# Substitutions in an antibody Fv directed at a DUF4430 domain

The binder, an antibody Fv, covers a surface of the DUF4430 domain-containing protein from Secundilactobacillus that is built mostly of loops, with some strand residues and a short helical stretch. Aromatic and aliphatic side chains lie there among polar and charged ones. All structures described here, and every gain, loss or absence of change, are computed rather than measured.

Target sequence: MKKIMVTLAVGMGMFGVLGGSTITASAAKVHTGIPKVFRNKTYKAKTFHEEGLASHASIKFGTKAMRYTPAFAIDVYTTYKVKYKYLGKHTYYLVGRIYGNAPEGGIPWRYKIKYYNAHKIYAKDLTFANPRYTNFIFRR

Starting Fv: VH: QVQLVQSGAEVKKPGASVKVSCKASGYIFTDSAMHWVRQAPGQGLEWMGYIIASNGVAKYNEKFKGKATMTSDTSASTAYMELSSLRSDDTAVYYCARYGGPSYGNLGYWGQGTTVTVSS VL: DIVMTQSPSTLSASVGDRVTITCKASQSIDKYLAWYQQKPGKAPKLLISDASKLQSGVPSRFSGSGSGTEFTLTISSLQPDDFATYFCQQSKGIRLTFGQGTKLEIK

Residues are numbered sequentially along each chain, not by an antibody scheme. Each variant is made from the running best, initially the starting Fv, and compared with it.

## Variant 1: heavy-chain Tyr50→Met

Heavy-chain Tyr50, in CDR-H2, rests against target Phe72 and Ala73 and hydrogen-bonds to the Phe72 backbone. Its replacement by methionine is predicted to be advantageous and is carried forward. Met50 only grazes target Phe72, so the direct contacts do not explain the gain.

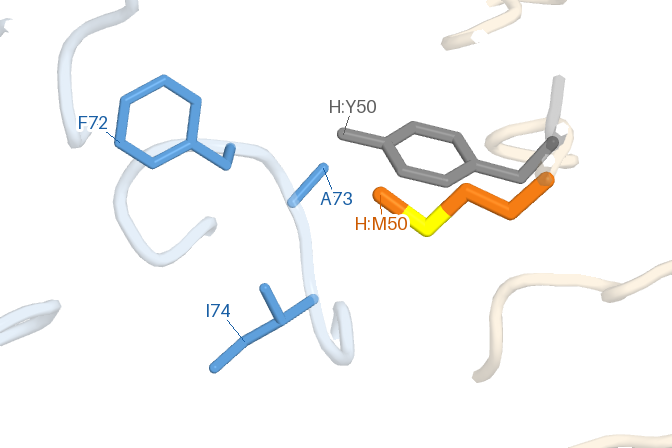
Heavy-chain Tyr50→Met beside target Phe72, Ala73 and Ile74, with the old side chain gray, the new one orange and target residues blue. Throughout, dashed lines are the polar contacts of just the one model drawn; the text follows the consensus of the predictions, so the two can differ.

## Variant 2: light-chain Ile94→Phe

Light-chain Ile94, in CDR-L3, nestles against target Glu50, Leu53 and Phe72. With phenylalanine there, the Fv is predicted to bind more weakly, and isoleucine stays. The model cannot place this variant reliably, although one possibility is that the rigid ring is too bulky for the site.

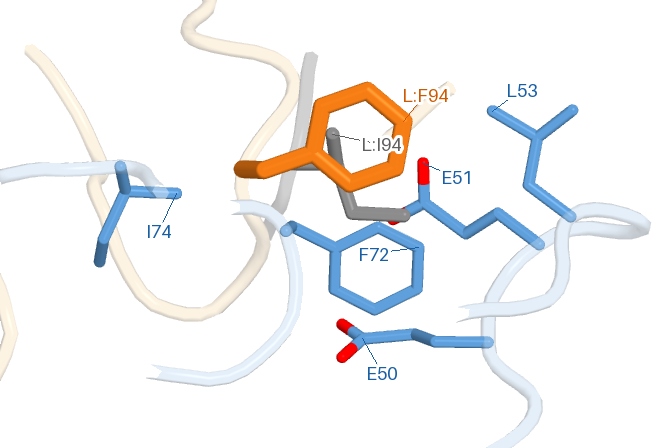
Light-chain Ile94→Phe near target Glu50, Leu53 and Phe72.

## Variant 3: heavy-chain Asp31→Ser and Pro102→Gly, light-chain Lys92→Ser

Heavy-chain Asp31 (CDR-H1) forms a salt bridge with target Arg67. Heavy-chain Pro102 (CDR-H3) contacts target Tyr77, Asn101, Trp109 and Phe128 and shares a backbone hydrogen bond with Ala129. Light-chain Lys92 (CDR-L3) has a backbone hydrogen bond to target Tyr133.

The triple variant is far less likely to bind, by the model, and is dropped. No dependable structure emerges. Losing a charge pair and loosening CDR-H3 are plausible causes, but their effects cannot be separated.

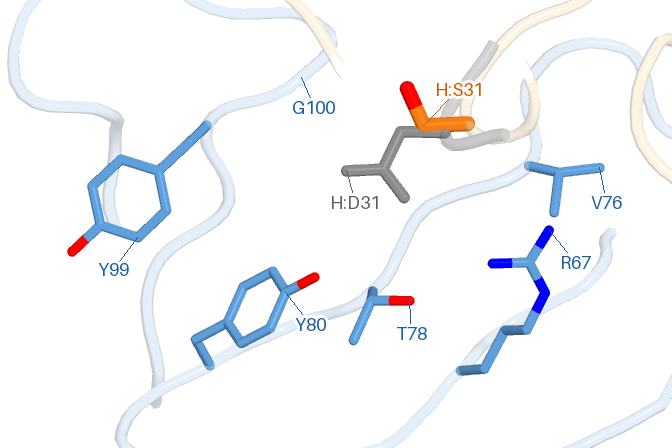
Heavy-chain Asp31→Ser with target Arg67, Val76, Thr78 and Tyr80.

## Variant 4: heavy-chain Gly101→Pro, light-chain Lys92→Arg and Ile94→Leu

Heavy-chain Gly101 (CDR-H3) brushes target Asp75 and Asn101. Light-chain Lys92 has its backbone bond to target Tyr133, and light-chain Ile94 meets target Glu50, Leu53 and Phe72. The variant is predicted to bind more tightly and becomes the running best.

Heavy-chain Pro101 sits against target Asn101. Light-chain Arg92 makes a backbone hydrogen bond to target Asn130, though it approaches the like charge of Arg132. Light-chain Leu94 contacts target Glu51, Phe72 and Tyr133, with backbone hydrogen bonds to Glu50 and Tyr133. Target Glu51 gains a salt bridge to heavy-chain Lys59 and loses a backbone bond from light-chain Arg95. A stiffer CDR-H3 or a better-seated CDR-L3 may help, but no single substitution can be credited.

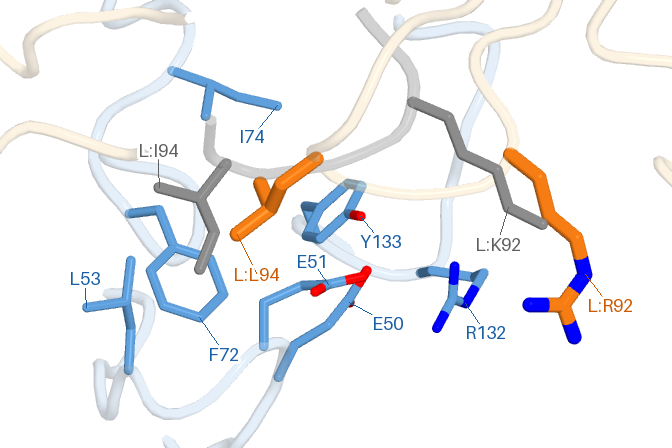
Light-chain Ile94→Leu and Lys92→Arg with target Glu50, Glu51, Phe72, Arg132 and Tyr133.

## Variant 5: heavy-chain Arg98→Ser and Tyr104→Ser, light-chain Leu94→Val

In CDR-H3, heavy-chain Arg98 pairs with the charge of target Asp75, and heavy-chain Tyr104 lies on target Phe128 and Ala129. Light-chain Leu94 engages target Glu50, Glu51, Phe72 and Tyr133. Shortening all three is predicted to be severely damaging, and the running best stands.

The serines only skim the target, and the valine retains just target Phe72. Heavy-chain Asp31 also loses its backbone bond to target Val76, and heavy-chain Lys59 its salt bridge. The smaller side chains probably leave too much surface uncovered.

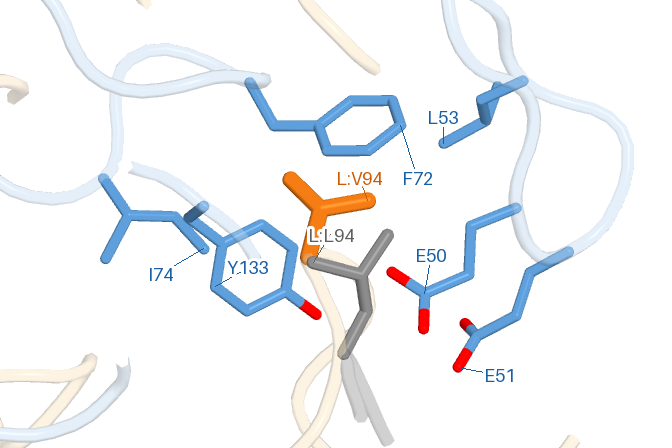
Light-chain Leu94→Val among target Glu50, Glu51, Phe72 and Tyr133.

## Variant 6: heavy-chain Asp31→Ser, Ser54→Gly and Pro101→Asn

Heavy-chain Asp31 engages target Arg67 and Val76, heavy-chain Ser54 (CDR-H2) just reaches target Ala73, and heavy-chain Pro101 rests on target Asn101. By the model, this variant is less likely to bind, and it is not retained.

Ser31 keeps the backbone bond to target Val76 but not the salt bridge, Gly54 has no lasting contact, and the new asparagine touches the target only lightly. Target Glu51 trades its salt bridge with heavy-chain Lys59 for backbone bonds from CDR-L3. The missing charge or the missing proline could account for the decline.

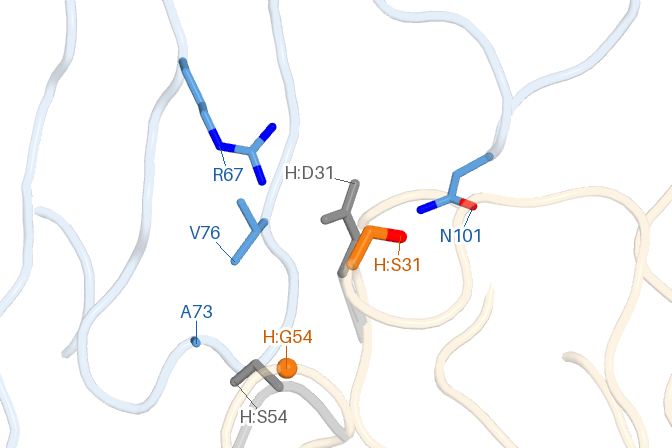
Heavy-chain Asp31→Ser and Ser54→Gly near target Arg67, Ala73 and Val76.

## Variant 7: heavy-chain Asp31→Arg and Tyr99→Leu, light-chain Arg92→Trp

Heavy-chain Asp31 pairs with target Arg67, heavy-chain Tyr99 (CDR-H3) leans on target Ile74, and light-chain Arg92 bonds to target Asn130 beside Arg132. The resulting Fv is predicted to bind much more weakly and is set aside.

Leu99 still meets target Ile74, and Trp92 lies against target Arg132 with a backbone bond to it. Arg31, however, brings a positive charge up to target Arg67. Turning attraction into repulsion is a likely cause, though it is not tested alone.

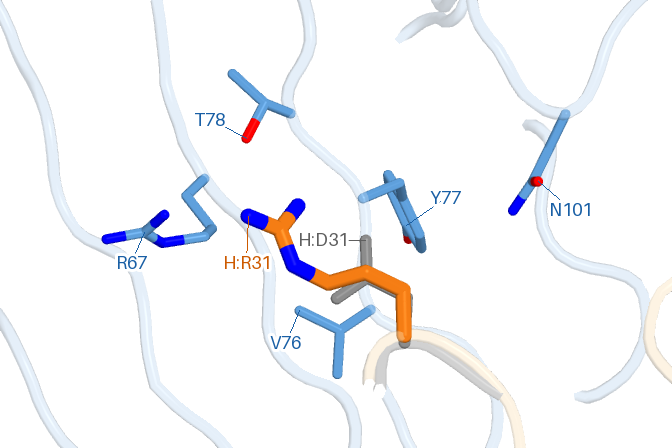
Heavy-chain Asp31→Arg with target Arg67, Val76 and Thr78.

## Variant 8: heavy-chain Lys59→His

Heavy-chain Lys59 (CDR-H2) holds target Glu51 through a salt bridge and a hydrogen bond to its backbone. With histidine, the Fv is more likely to bind, by the model, and becomes the running best.

His59 hydrogen-bonds to target Glu51 and contacts both it and Leu53. Light-chain Leu94 and Arg95 gain backbone bonds to the same glutamate, while heavy-chain Tyr104 leaves target Ala129. The compact ring may let both chains gather around target Glu51, outweighing the lost salt bridge.

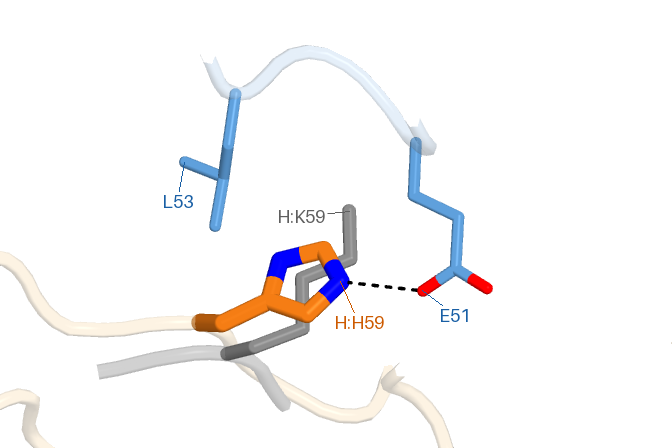
Heavy-chain Lys59→His beside target Glu51 and Leu53.

## Variant 9: heavy-chain Met50→Tyr

Heavy-chain Met50 now makes only glancing contact with target Ile74. Restoring tyrosine is predicted to be damaging, so methionine remains.

Tyr50 presses on target Ile74, as does heavy-chain Ala33, but heavy-chain Ile52 loses target Phe72 and light-chain Arg92 loses a backbone bond to target Arg132. The ring may unsettle its neighbours. As in variant 1, more direct contact at this position does not mean a better prediction.

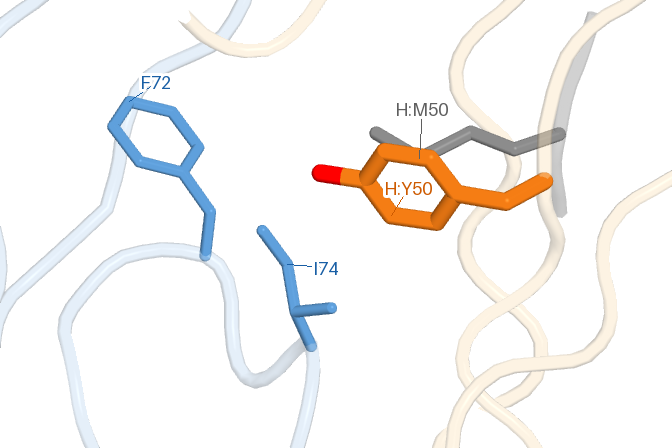
Heavy-chain Met50→Tyr with target Phe72 and Ile74.

## Variant 10: heavy-chain Ala33→Ile and Pro102→Glu

Heavy-chain Ala33 (CDR-H1) shares a backbone hydrogen bond with target Ile74, and heavy-chain Pro102 lies on target Trp109. The pair of substitutions is predicted to be tolerated, with essentially no change, and is not carried forward.

Ile33 rests against target Ile74 and Glu102 against target Ile107 and Trp109, while light-chain Leu94 loses its packing against target Glu51. Gains and losses may roughly cancel.

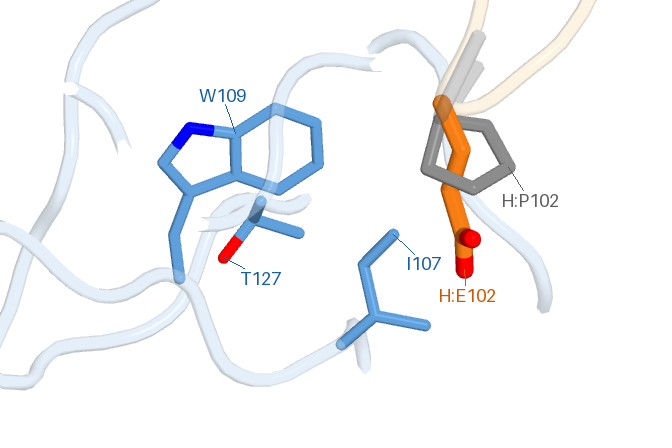
Heavy-chain Pro102→Glu near target Ile107, Trp109 and Thr127.

## Variant 11: heavy-chain His59→Lys and Tyr104→Arg

Heavy-chain His59 contacts target Glu51 and Leu53, and heavy-chain Tyr104 now lies among target Ile74, Phe128, Asn130 and Tyr133. Weaker binding is predicted for this variant, leaving the running best unchanged.

Lys59 regains its salt bridge, but light-chain Leu94 loses its hold on target Glu51, and Arg104 rests only on target Ala129. The reversion probably contributes, given variant 8, and removing a ring from largely hydrophobic surroundings may add to the cost.

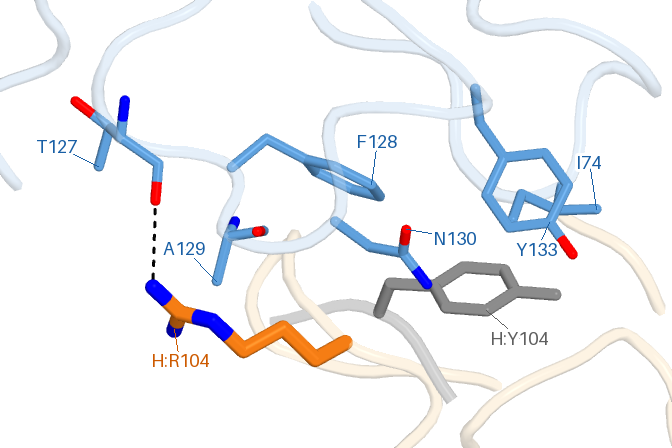
Heavy-chain Tyr104→Arg among target Ile74, Phe128, Ala129, Asn130 and Tyr133.

## Variant 12: heavy-chain Ile28→Thr and Arg98→Thr

Heavy-chain Ile28 (CDR-H1) has no persistent target contact, whereas heavy-chain Arg98 forms a salt bridge with target Asp75. With both threonines, the Fv is predicted to bind more tightly, and both are kept.

Neither threonine steadily touches the target. Instead, heavy-chain Val2 meets target Asn101, heavy-chain Tyr99 gains a backbone bond to that residue, and heavy-chain Pro101 reaches target Ala102. The benefit therefore appears indirect, perhaps through closer seating on this target loop, and cannot be assigned to either substitution.

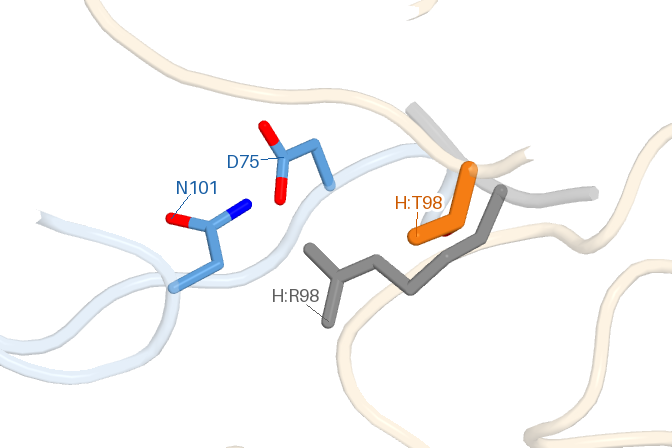
Heavy-chain Arg98→Thr with target Asp75 and Asn101.

## Variant 13: heavy-chain Asp31→Tyr, Ser54→Trp and Ser103→Ile

Heavy-chain Asp31 engages target Arg67 and Val76, while heavy-chain Ser54 and Ser103 (CDR-H3) graze target Ala73 and Ala129, respectively. These larger side chains are predicted to be strongly damaging, and none is adopted.

Each finds a partner: Tyr31 meets target Arg67 and Val76, Trp54 meets target Ala73, and Ile103 meets target Asp75, Tyr77 and Trp109. Yet the salt bridge disappears, heavy-chain Pro101 leaves target Ile107, and heavy-chain Tyr109 loses its hydrogen bond to target Asn101. Added bulk apparently cannot offset these losses.

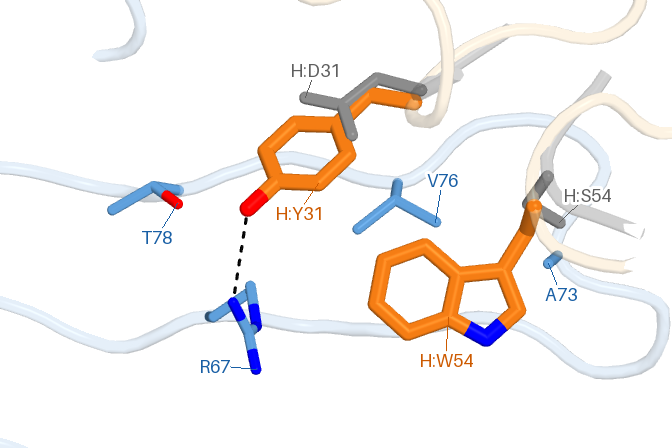
Heavy-chain Asp31→Tyr and Ser54→Trp near target Arg67, Ala73 and Val76.

## Variant 14: heavy-chain Ile52→Arg

Heavy-chain Ile52 (CDR-H2) covers target Phe72 and Ala73. Arginine makes the Fv less likely to bind, by the model, so isoleucine is retained. Arg52 contacts target Phe72 and hydrogen-bonds to its backbone but gives up Ala73. A charged group is probably costly to desolvate on this nonpolar patch.

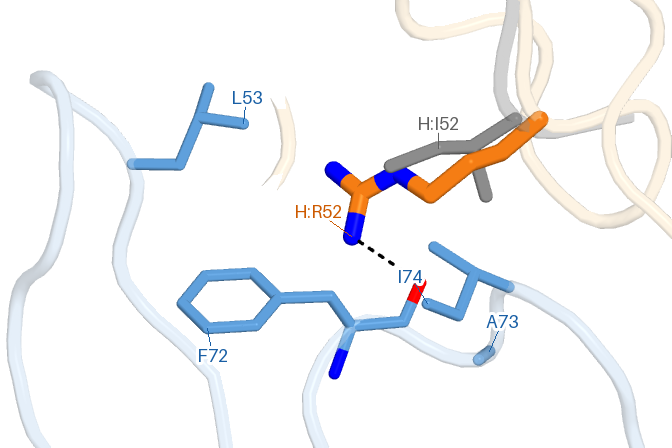
Heavy-chain Ile52→Arg with target Leu53, Phe72, Ala73 and Ile74.

## The final design and what the target favors

Variant 12 is the overall best and, by the model, is far more likely to bind than the starting Fv. Its interface is confidently predicted. It carries heavy-chain Ile28→Thr, Tyr50→Met, Lys59→His, Arg98→Thr and Gly101→Pro, with light-chain Lys92→Arg and Ile94→Leu.

Final Fv: VH: QVQLVQSGAEVKKPGASVKVSCKASGYTFTDSAMHWVRQAPGQGLEWMGMIIASNGVAHYNEKFKGKATMTSDTSASTAYMELSSLRSDDTAVYYCATYGPPSYGNLGYWGQGTTVTVSS VL: DIVMTQSPSTLSASVGDRVTITCKASQSIDKYLAWYQQKPGKAPKLLISDASKLQSGVPSRFSGSGSGTEFTLTISSLQPDDFATYFCQQSRGLRLTFGQGTKLEIK

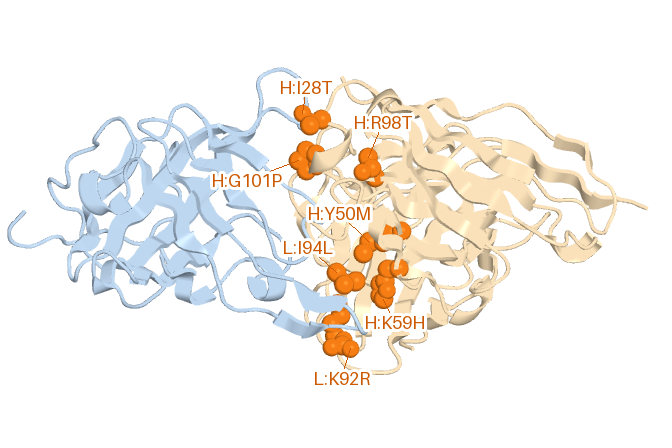
The final complex, with the target pale blue, the binder pale orange and side chains that differ from the start as orange spheres.

The predictions favor nonpolar cover for target Phe72, Ala73 and Ile74, supplied by heavy-chain Ile52, Tyr99 and Tyr104 and light-chain Leu94. Around target Glu51 they favor hydrogen bonds from heavy-chain His59 and the CDR-L3 backbone, with a salt bridge from light-chain Arg95. Single substitutions support methionine over tyrosine at heavy-chain 50, isoleucine over arginine at 52 and histidine over lysine at 59, as well as isoleucine over phenylalanine at light-chain 94.

Combined substitutions give less direct support for an acidic heavy-chain residue 31 facing target Arg67, proline at heavy-chain 101 against the target Asn101 loop, and an aromatic heavy-chain residue 104 beside target Phe128 and Tyr133. The predictions argue against positive charge near target Arg67, shrinking several well-seated side chains at once, and adding bulk at the expense of polar pairing. Salt bridges are best judged by site: every variant lacking the one to target Arg67 fares worse, whereas those from heavy-chain 59 and 98 are lost in variants predicted to bind more tightly.